The site considered here, on the acetolactate synthase small subunit from Agathobaculum, mixes acidic side chains with nonpolar ones across helices, a loop and a strand edge. An antibody Fv must cover the nonpolar parts while compensating any charged or polar group that it shields from water. All structures and binding outcomes described here are computed predictions, with no affinity measurements behind them.

Target sequence: MVLEQIMKQLAKLEEVMHVVHLEEDSSCCSELVFVKLHTPDGGVRSDIRQLCDLYGARVVDTQESEIIIELSEVPSRIDAFLDVISNFKILEMSRSGVTAIEK

Starting Fv: VH: EVQLQESGPSLVKPSQTLSLTCSVTGDSIRYYSISWIRKFPGNKLEYMGYINSQDYIRYHPSLKSRISITRDTSKNQYYLQLNSVTTEDTATYYCASPNGEVWGAGTTVTVSS VL: DIVLTQSPATLSVTPGDSVSLSCRASQSVGTLLHWYQQKSHESPRLLIKYASTLLSGIPSRFSGSGSGTDFTLSINSVETEDFGMYFCQQLLQFPFTFGGGTKLEIK

In silico complex, binder last:
Amino acid sequence: MVLEQIMKQLAKLEEVMHVVHLEEDSSCCSELVFVKLHTPDGGVRSDIRQLCDLYGARVVDTQESEIIIELSEVPSRIDAFLDVISNFKILEMSRSGVTAIEK
Amino acid sequence: EVQLQESGPSLVKPSQTLSLTCSVTGDSIRYYSISWIRKFPGNKLEYMGYINSQDYIRYHPSLKSRISITRDTSKNQYYLQLNSVTTEDTATYYCASPNGEVWGAGTTVTVSS
Amino acid sequence: DIVLTQSPATLSVTPGDSVSLSCRASQSVGTLLHWYQQKSHESPRLLIKYASTLLSGIPSRFSGSGSGTDFTLSINSVETEDFGMYFCQQLLQFPFTFGGGTKLEIK
């Protein structure tokens, strides 16, 4: 129940941010990031999975004390994701850079 | 147990550069992130910026033209540099873990001629 | 920037009273909101993470509730060591802004 409420509230905020960004762009943009995170317990792992669901990030590998996640999004949402995920212990990060095509 | 301690000058003249150090004990900063936060007279808190373990850095937009956050893993330290200070930069400066669980003791900096 | 408005600015109470402190966000932050206590001459101390999760070592008389734009920190039966400043902070959108604070003081 609490998880569903969290996801619902964050989804509403996500929609507003997306609309503002699109009005300012003359191009379609995308960027890819991989982040490896330390997961010392199941609580941390659960928190990370919830944030991934919110941002549309994908869990691509799971080990006993580590998780690797992937996000492909517009640069502003990559930055927003990295801001929140930086609250966790980041072991490694690989960022592709922006790929764009004119509208 | 990880501990944070800020150090630097307590008095800086206007137009000069404020330089602060956050020293970390109890573990290596190789995989840690840090936030710089300041508290103005009157109890207003401002989140200044952060640096993560991969050297990804974000600065508050109002400070972006004059702030620098760096680290040196060999010294286990983080650094804050604020250029062209004015009396409005008078505050107590903290380094803290981004999750808010660990804070330094804070260092009070006065900007005055 | 997301603006957090805390009310009341000052709350005067007698030890043993139960109180509620309000934090209101200018836009939804979901449950990504922290509560801090700061006593005179001390650093902030995290009490509640993510709106309602009490940190280890924090007395159970503290609790947090709310989501979206409206959040409450409750103290059941205030003790003398509880007097000081209380701040909320949102963790959804950089910069991770703080509220203006509520001063809890002895009546």

Residues are numbered sequentially along each chain, not by a standard antibody scheme. Binder residues are labelled heavy-chain or light-chain. Each mutant is compared with the parent sequence, the best design up to that point.

## Heavy-chain positions 32, 54 and 98

Heavy-chain Tyr32Arg + Gln54Lys + Pro98Ala is predicted to weaken binding and is not kept. In CDR-H2, Gln54 lies against target Ile90, Glu92 and Met93, whereas lysine reaches only Met93. In CDR-H1, arginine loses the faint contact of Tyr32 with target Lys89, while Ala98 in CDR-H3 still meets target Asn87. Reduced strand coverage and a positive charge near Lys89 are plausible costs, but the mutations are not separated.

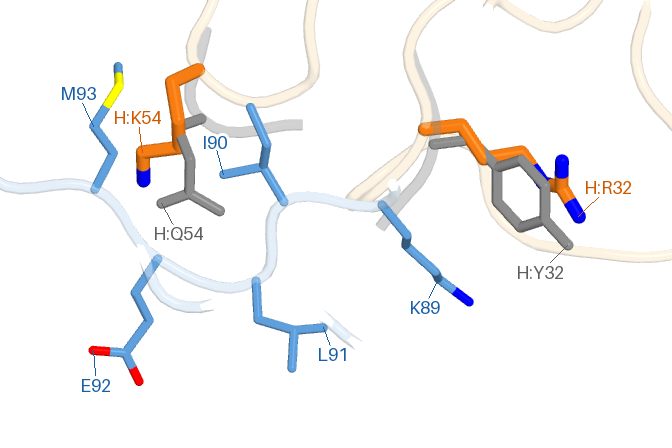
Heavy-chain Gln54Lys and Tyr32Arg near target Lys89 to Met93, with old side chains gray, new ones orange and target residues blue. Throughout, dashed lines are the polar contacts of just the one model drawn; the description keeps to bonds found in a majority of the models.

## Heavy-chain position 50

Heavy-chain Tyr50Phe is predicted to strengthen binding and becomes the parent sequence. This CDR-H2 ring stays against target Asp83 and Ser86 but gives up its hydrogen bond to Asp83. Heavy-chain Tyr56 now contacts and hydrogen-bonds to Asp83, and also bonds to the backbone of target Asp79. Removing one hydroxyl may let a neighbouring donor serve the carboxylate better.

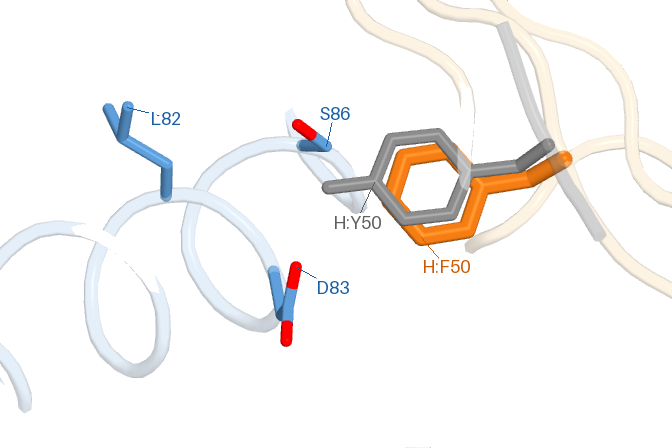
Heavy-chain Tyr50Phe beside target Leu82, Asp83 and Ser86.

## Heavy-chain position 58

With heavy-chain Arg58Lys, predicted binding is essentially unchanged, and arginine stays. Both side chains lie against target Asp83 and form a salt bridge with it, suggesting that either positive group serves at this CDR-H2 position.

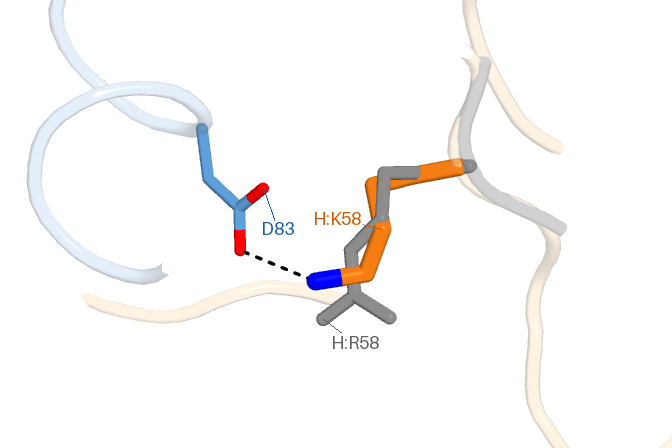
Heavy-chain Arg58Lys beside target Asp83.

## Light-chain position 91

Light-chain Leu91His is predicted to bind about as well as the parent sequence and is not adopted. Leucine in CDR-L3 only grazes target Val84 and Asn87. Histidine forms a hydrogen bond to Asn87, but light-chain Phe96 loses contact with Val84, and the two changes may offset each other.

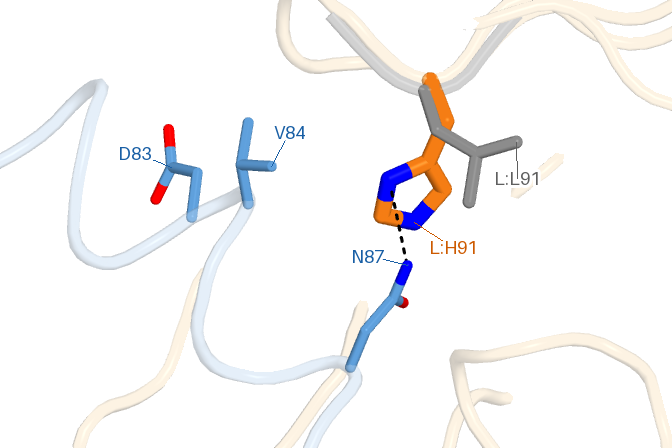
Light-chain Leu91His near target Asp83, Val84 and Asn87.

## Heavy-chain position 27

Heavy-chain Asp27Glu leaves the modelled interaction about as strong as before and is set aside. Aspartate in CDR-H1 has no persistent target contact, while the longer glutamate reaches a salt bridge with target Lys89. An ion pair at the rim may gain little over the hydration it replaces.

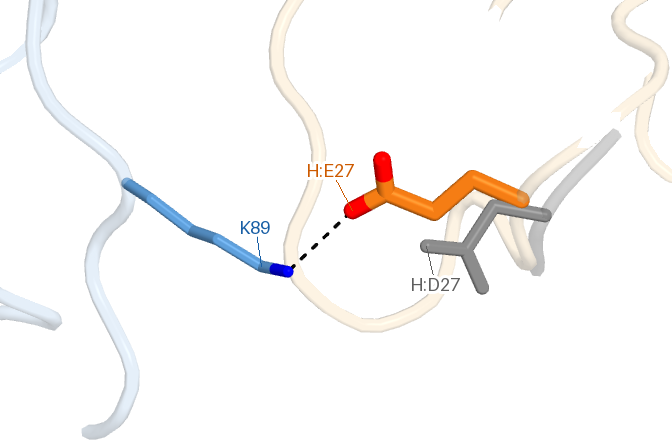
Heavy-chain Asp27Glu near target Lys89.

## Heavy-chain positions 56, 98 and 99

The heavy-chain mutant Tyr56Trp + Pro98Gly + Asn99Leu is a better predicted binder, and all three mutations are carried forward. In CDR-H2, tryptophan keeps a hydrogen bond to target Asp83 and covers Asp79 and Leu82, though the tyrosine's bond to the Asp79 backbone is lost. In CDR-H3, Gly98 retains little of proline's contact with target Asn87. Leu99, however, rests against Asn87 and Phe88, where asparagine only brushed Asn87.

Heavy-chain Ser33 also gains a hydrogen bond to the backbone of target Ser86, and heavy-chain Asn52 settles against that residue. Greater nonpolar coverage with polar bonding preserved could explain the gain, which cannot be assigned to any one mutation.

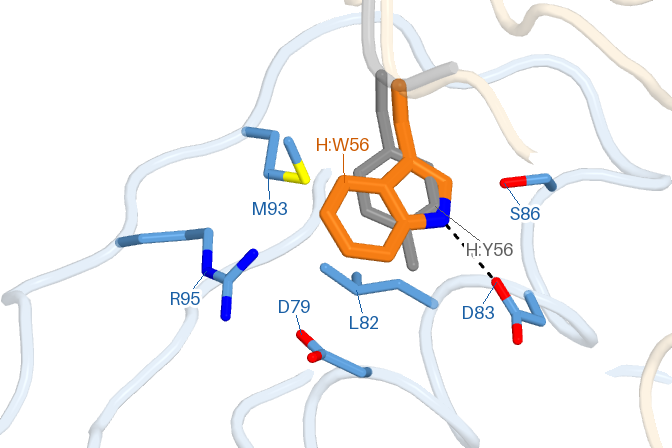
Heavy-chain Tyr56Trp among target Asp79, Leu82, Asp83, Ser86, Met93 and Arg95.

## Light-chain position 92

Light-chain Leu92Phe makes no appreciable difference to predicted binding, so leucine remains. This CDR-L3 leucine skims target Leu54, Tyr55 and Val84. Phenylalanine sits against Leu54, and its backbone hydrogen-bonds to Tyr55. These added contacts do not account for the flat result.

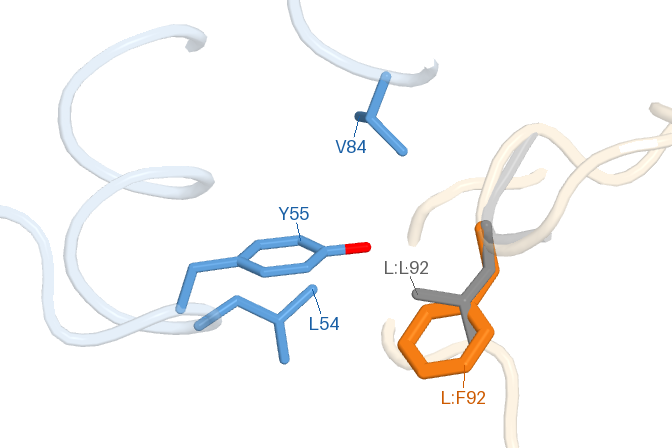
Light-chain Leu92Phe near target Leu54, Tyr55 and Val84.

## Heavy-chain position 54

Heavy-chain Gln54Tyr is a poorer predicted binder and is dropped. Both residues cover target Ile90, Glu92 and Met93, but the hydrogen bond moves from the backbone of Ile90 to that of Met93. Together with the earlier lysine mutant, this suggests that glutamine's neutral amide suits the strand edge, although only tyrosine is tested alone.

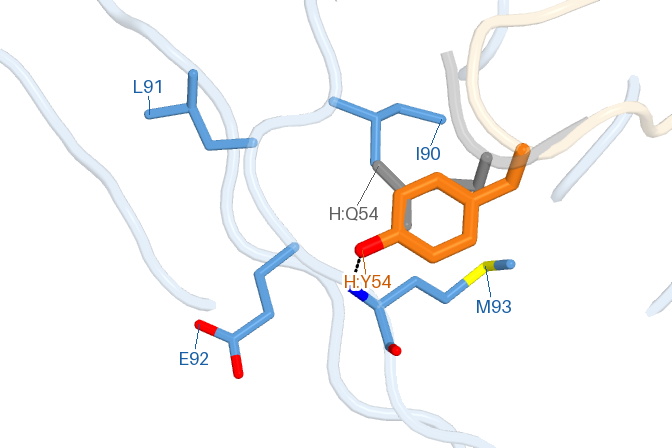
Heavy-chain Gln54Tyr along target Ile90, Leu91, Glu92 and Met93.

## Heavy-chain position 52

Heavy-chain Asn52Ser is predicted to bind much worse, and asparagine is retained. In CDR-H2, Asn52 both contacts and hydrogen-bonds to target Ser86. Serine is polar too, but appears too short to make the bond and hardly reaches that residue. A new contact between heavy-chain Tyr31 and target Lys89 does not compensate.

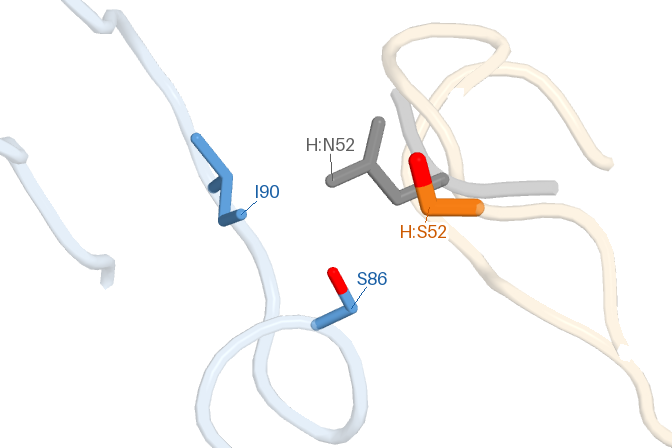
Heavy-chain Asn52Ser near target Ser86 and Ile90.

## Heavy-chain position 50 revisited

For heavy-chain Phe50Leu, predicted binding is about the same, and phenylalanine stays. Leucine makes only marginal contact with target Asp83 and Ser86, which the ring covers. Ring contact therefore seems dispensable, consistent with the earlier gain coming from removal of the tyrosine hydroxyl.

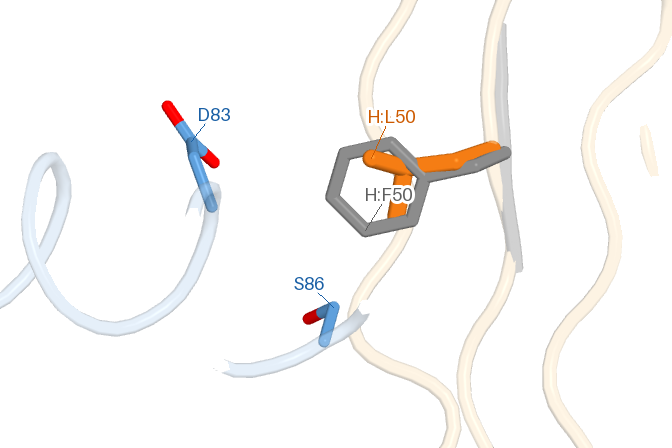
Heavy-chain Phe50Leu beside target Asp83 and Ser86.

## Light-chain position 94

Light-chain Phe94Lys is predicted to weaken binding sharply and is discarded. The CDR-L3 phenylalanine lies against target Asp83, so lysine might seem a natural partner. The mutant cannot be placed reliably on the target, however, leaving its contacts and the cause uncertain. Proximity to an acid does not by itself justify a positive charge.

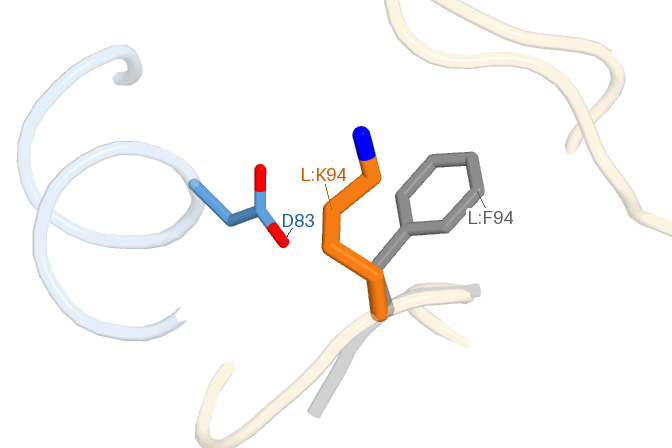
Light-chain Phe94Lys near target Asp83, with the mutant laid onto the parent's pose.

## Heavy-chain positions 33, 56 and 98

With heavy-chain Ser33Lys + Trp56Tyr + Gly98Asn, the modelled interaction gets much weaker, and none of the three is kept. Lys33 in CDR-H1 touches target Ser86 and hydrogen-bonds to Asn87, but loses serine's bond to the Ser86 backbone. Tyr56 keeps target Leu82 and the bond to Asp83, exchanging coverage of Asp79 for a backbone hydrogen bond. Asn98, like glycine, scarcely meets Asn87.

Heavy-chain Tyr32, Asn52 and Leu99 lose their packing against target Lys89, Ser86 and Phe88, respectively, while heavy-chain Tyr31 picks up Lys89. Crowding by the long lysine is a possible cause, but it is not isolated.

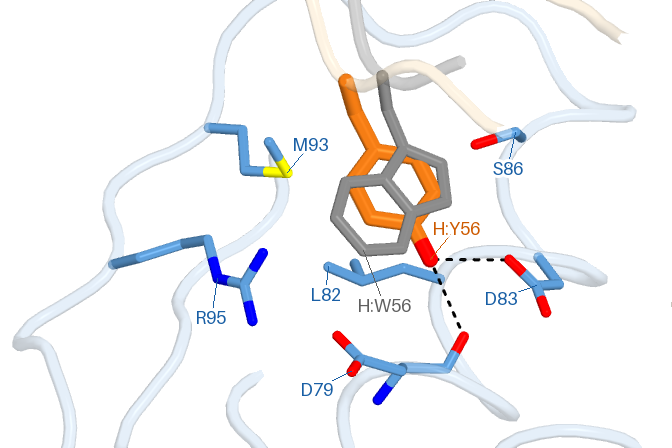
Heavy-chain Trp56Tyr among target Asp79, Leu82, Asp83, Ser86, Met93 and Arg95.

## Light-chain position 91 revisited

Light-chain Leu91His, now made in the parent sequence carrying heavy-chain Trp56, Gly98 and Leu99, is predicted to bind better and is carried forward. In place of leucine's slight contacts with target Val84 and Asn87, histidine rests against Val84, without the Asn87 hydrogen bond seen earlier. Light-chain Leu32 also gains Val84, while light-chain Phe96 loses it and heavy-chain Leu99 loses target Phe88. The same mutation was neutral before, so its benefit appears to depend on the surrounding loops, perhaps through the altered CDR-H3.

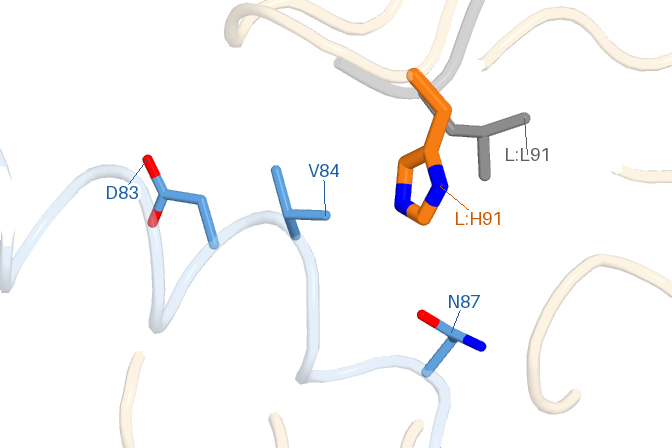
Light-chain Leu91His in the later parent, near target Asp83, Val84 and Asn87.

## Heavy-chain position 31 and light-chain positions 94 and 96

When heavy-chain Tyr31Ser is combined with light-chain Phe94Ile + Phe96Tyr, predicted binding is reduced, and the parent sequence stands. Ser31 in CDR-H1 contacts target Lys89 instead of Leu91. Ile94 only grazes target Asp83, as Phe94 does in this parent. Tyr96 in CDR-L3 brushes Asp83 and Val84, where phenylalanine lies firmly against Asp83.

Heavy-chain Gln54 also loses target Glu92, and light-chain Leu32 loses target Leu51. The interface seems to loosen in several places, with no single mutation clearly responsible.

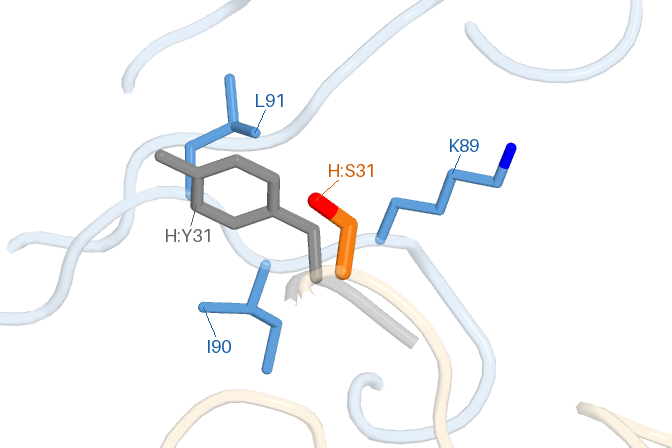
Heavy-chain Tyr31Ser near target Lys89, Ile90 and Leu91.

## Light-chain position 96

Light-chain Phe96Ser is a far poorer predicted binder and is not kept. Phenylalanine covers target Asp83, whereas serine makes no lasting target contact. Heavy-chain Trp56 gains target Arg95, which may reflect a shifted pose. Position 96 typically lies where the two variable domains meet, so the ring may support the binding surface as well as contact the target.

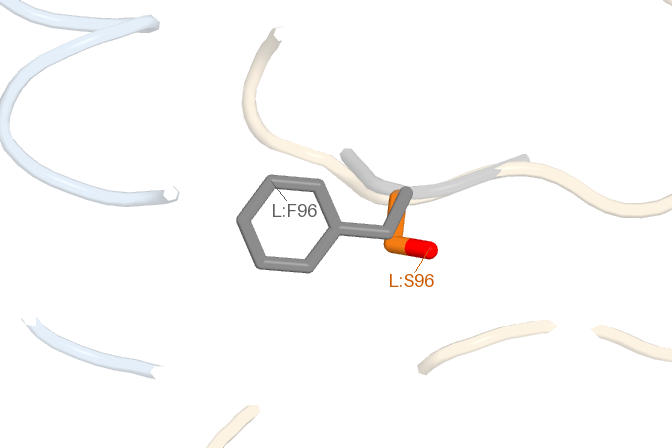
Light-chain Phe96Ser, with the parent laid onto the mutant's pose and no target residues drawn.

## Light-chain position 32

Light-chain Leu32Asp is predicted to bind about equally well, and leucine remains. In CDR-L1, leucine covers target Leu51, Leu54 and Val84, while aspartate just reaches Leu51 and Val84. Light-chain Tyr50 gains a hydrogen bond to target Asn87 and contact with Phe88, which may make up for the lost nonpolar coverage.

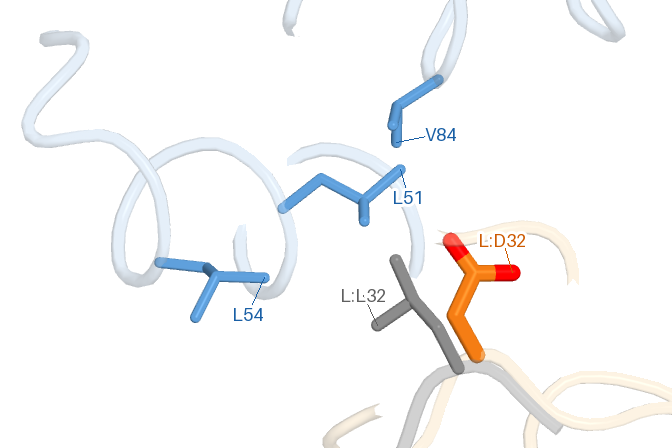
Light-chain Leu32Asp near target Leu51, Leu54 and Val84.

## The resulting design and the site's preferences

The best design carries heavy-chain Tyr50Phe + Tyr56Trp + Pro98Gly + Asn99Leu and light-chain Leu91His. It is predicted to bind far better than the starting Fv, and its interface is modelled with confidence.

Final Fv: VH: EVQLQESGPSLVKPSQTLSLTCSVTGDSIRYYSISWIRKFPGNKLEYMGFINSQDWIRYHPSLKSRISITRDTSKNQYYLQLNSVTTEDTATYYCASGLGEVWGAGTTVTVSS VL: DIVLTQSPATLSVTPGDSVSLSCRASQSVGTLLHWYQQKSHESPRLLIKYASTLLSGIPSRFSGSGSGTDFTLSINSVETEDFGMYFCQQHLQFPFTFGGGTKLEIK

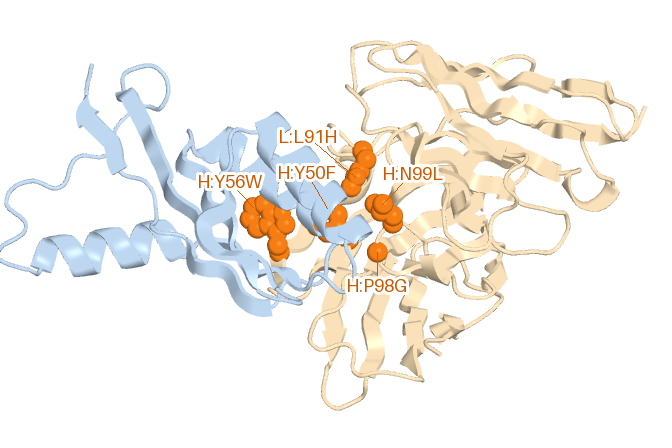
The final complex, with the target pale blue, the binder pale orange and side chains that differ from the start as orange spheres.

The predictions favor an interface centred on target Asp83 and Ser86. Around Asp83, they favor a large aromatic donor at heavy-chain 56, arginine or lysine at heavy-chain 58, phenylalanine or leucine at heavy-chain 50, and phenylalanine at light-chain 96. At Ser86, they favor the amide of heavy-chain Asn52, with the small heavy-chain Ser33 bonding to the backbone. Heavy-chain Ser53 and Gln54 bond to the backbone of target Ile90, and glutamine is the preferred residue of those tried at 54.

Alongside heavy-chain Gly98 and Leu99, the latter against target Asn87, the predictions favor light-chain His91 against target Val84. The light chain also reaches target Asp47 through Lys49 and Tyr50, neither of which is varied.

The models argue against shortening heavy-chain Asn52 or light-chain Phe96 to serine, placing tyrosine at heavy-chain 50 or 54, or putting lysine at light-chain 94. Lysine at heavy-chain 33 or 54 is suspect, though tested only in combination. Extra contacts from heavy-chain 27 or light-chain 92 bring no clear predicted gain, so preserving the fit around Asp83, Ser86 and the strand edge takes priority over adding contacts at the rim.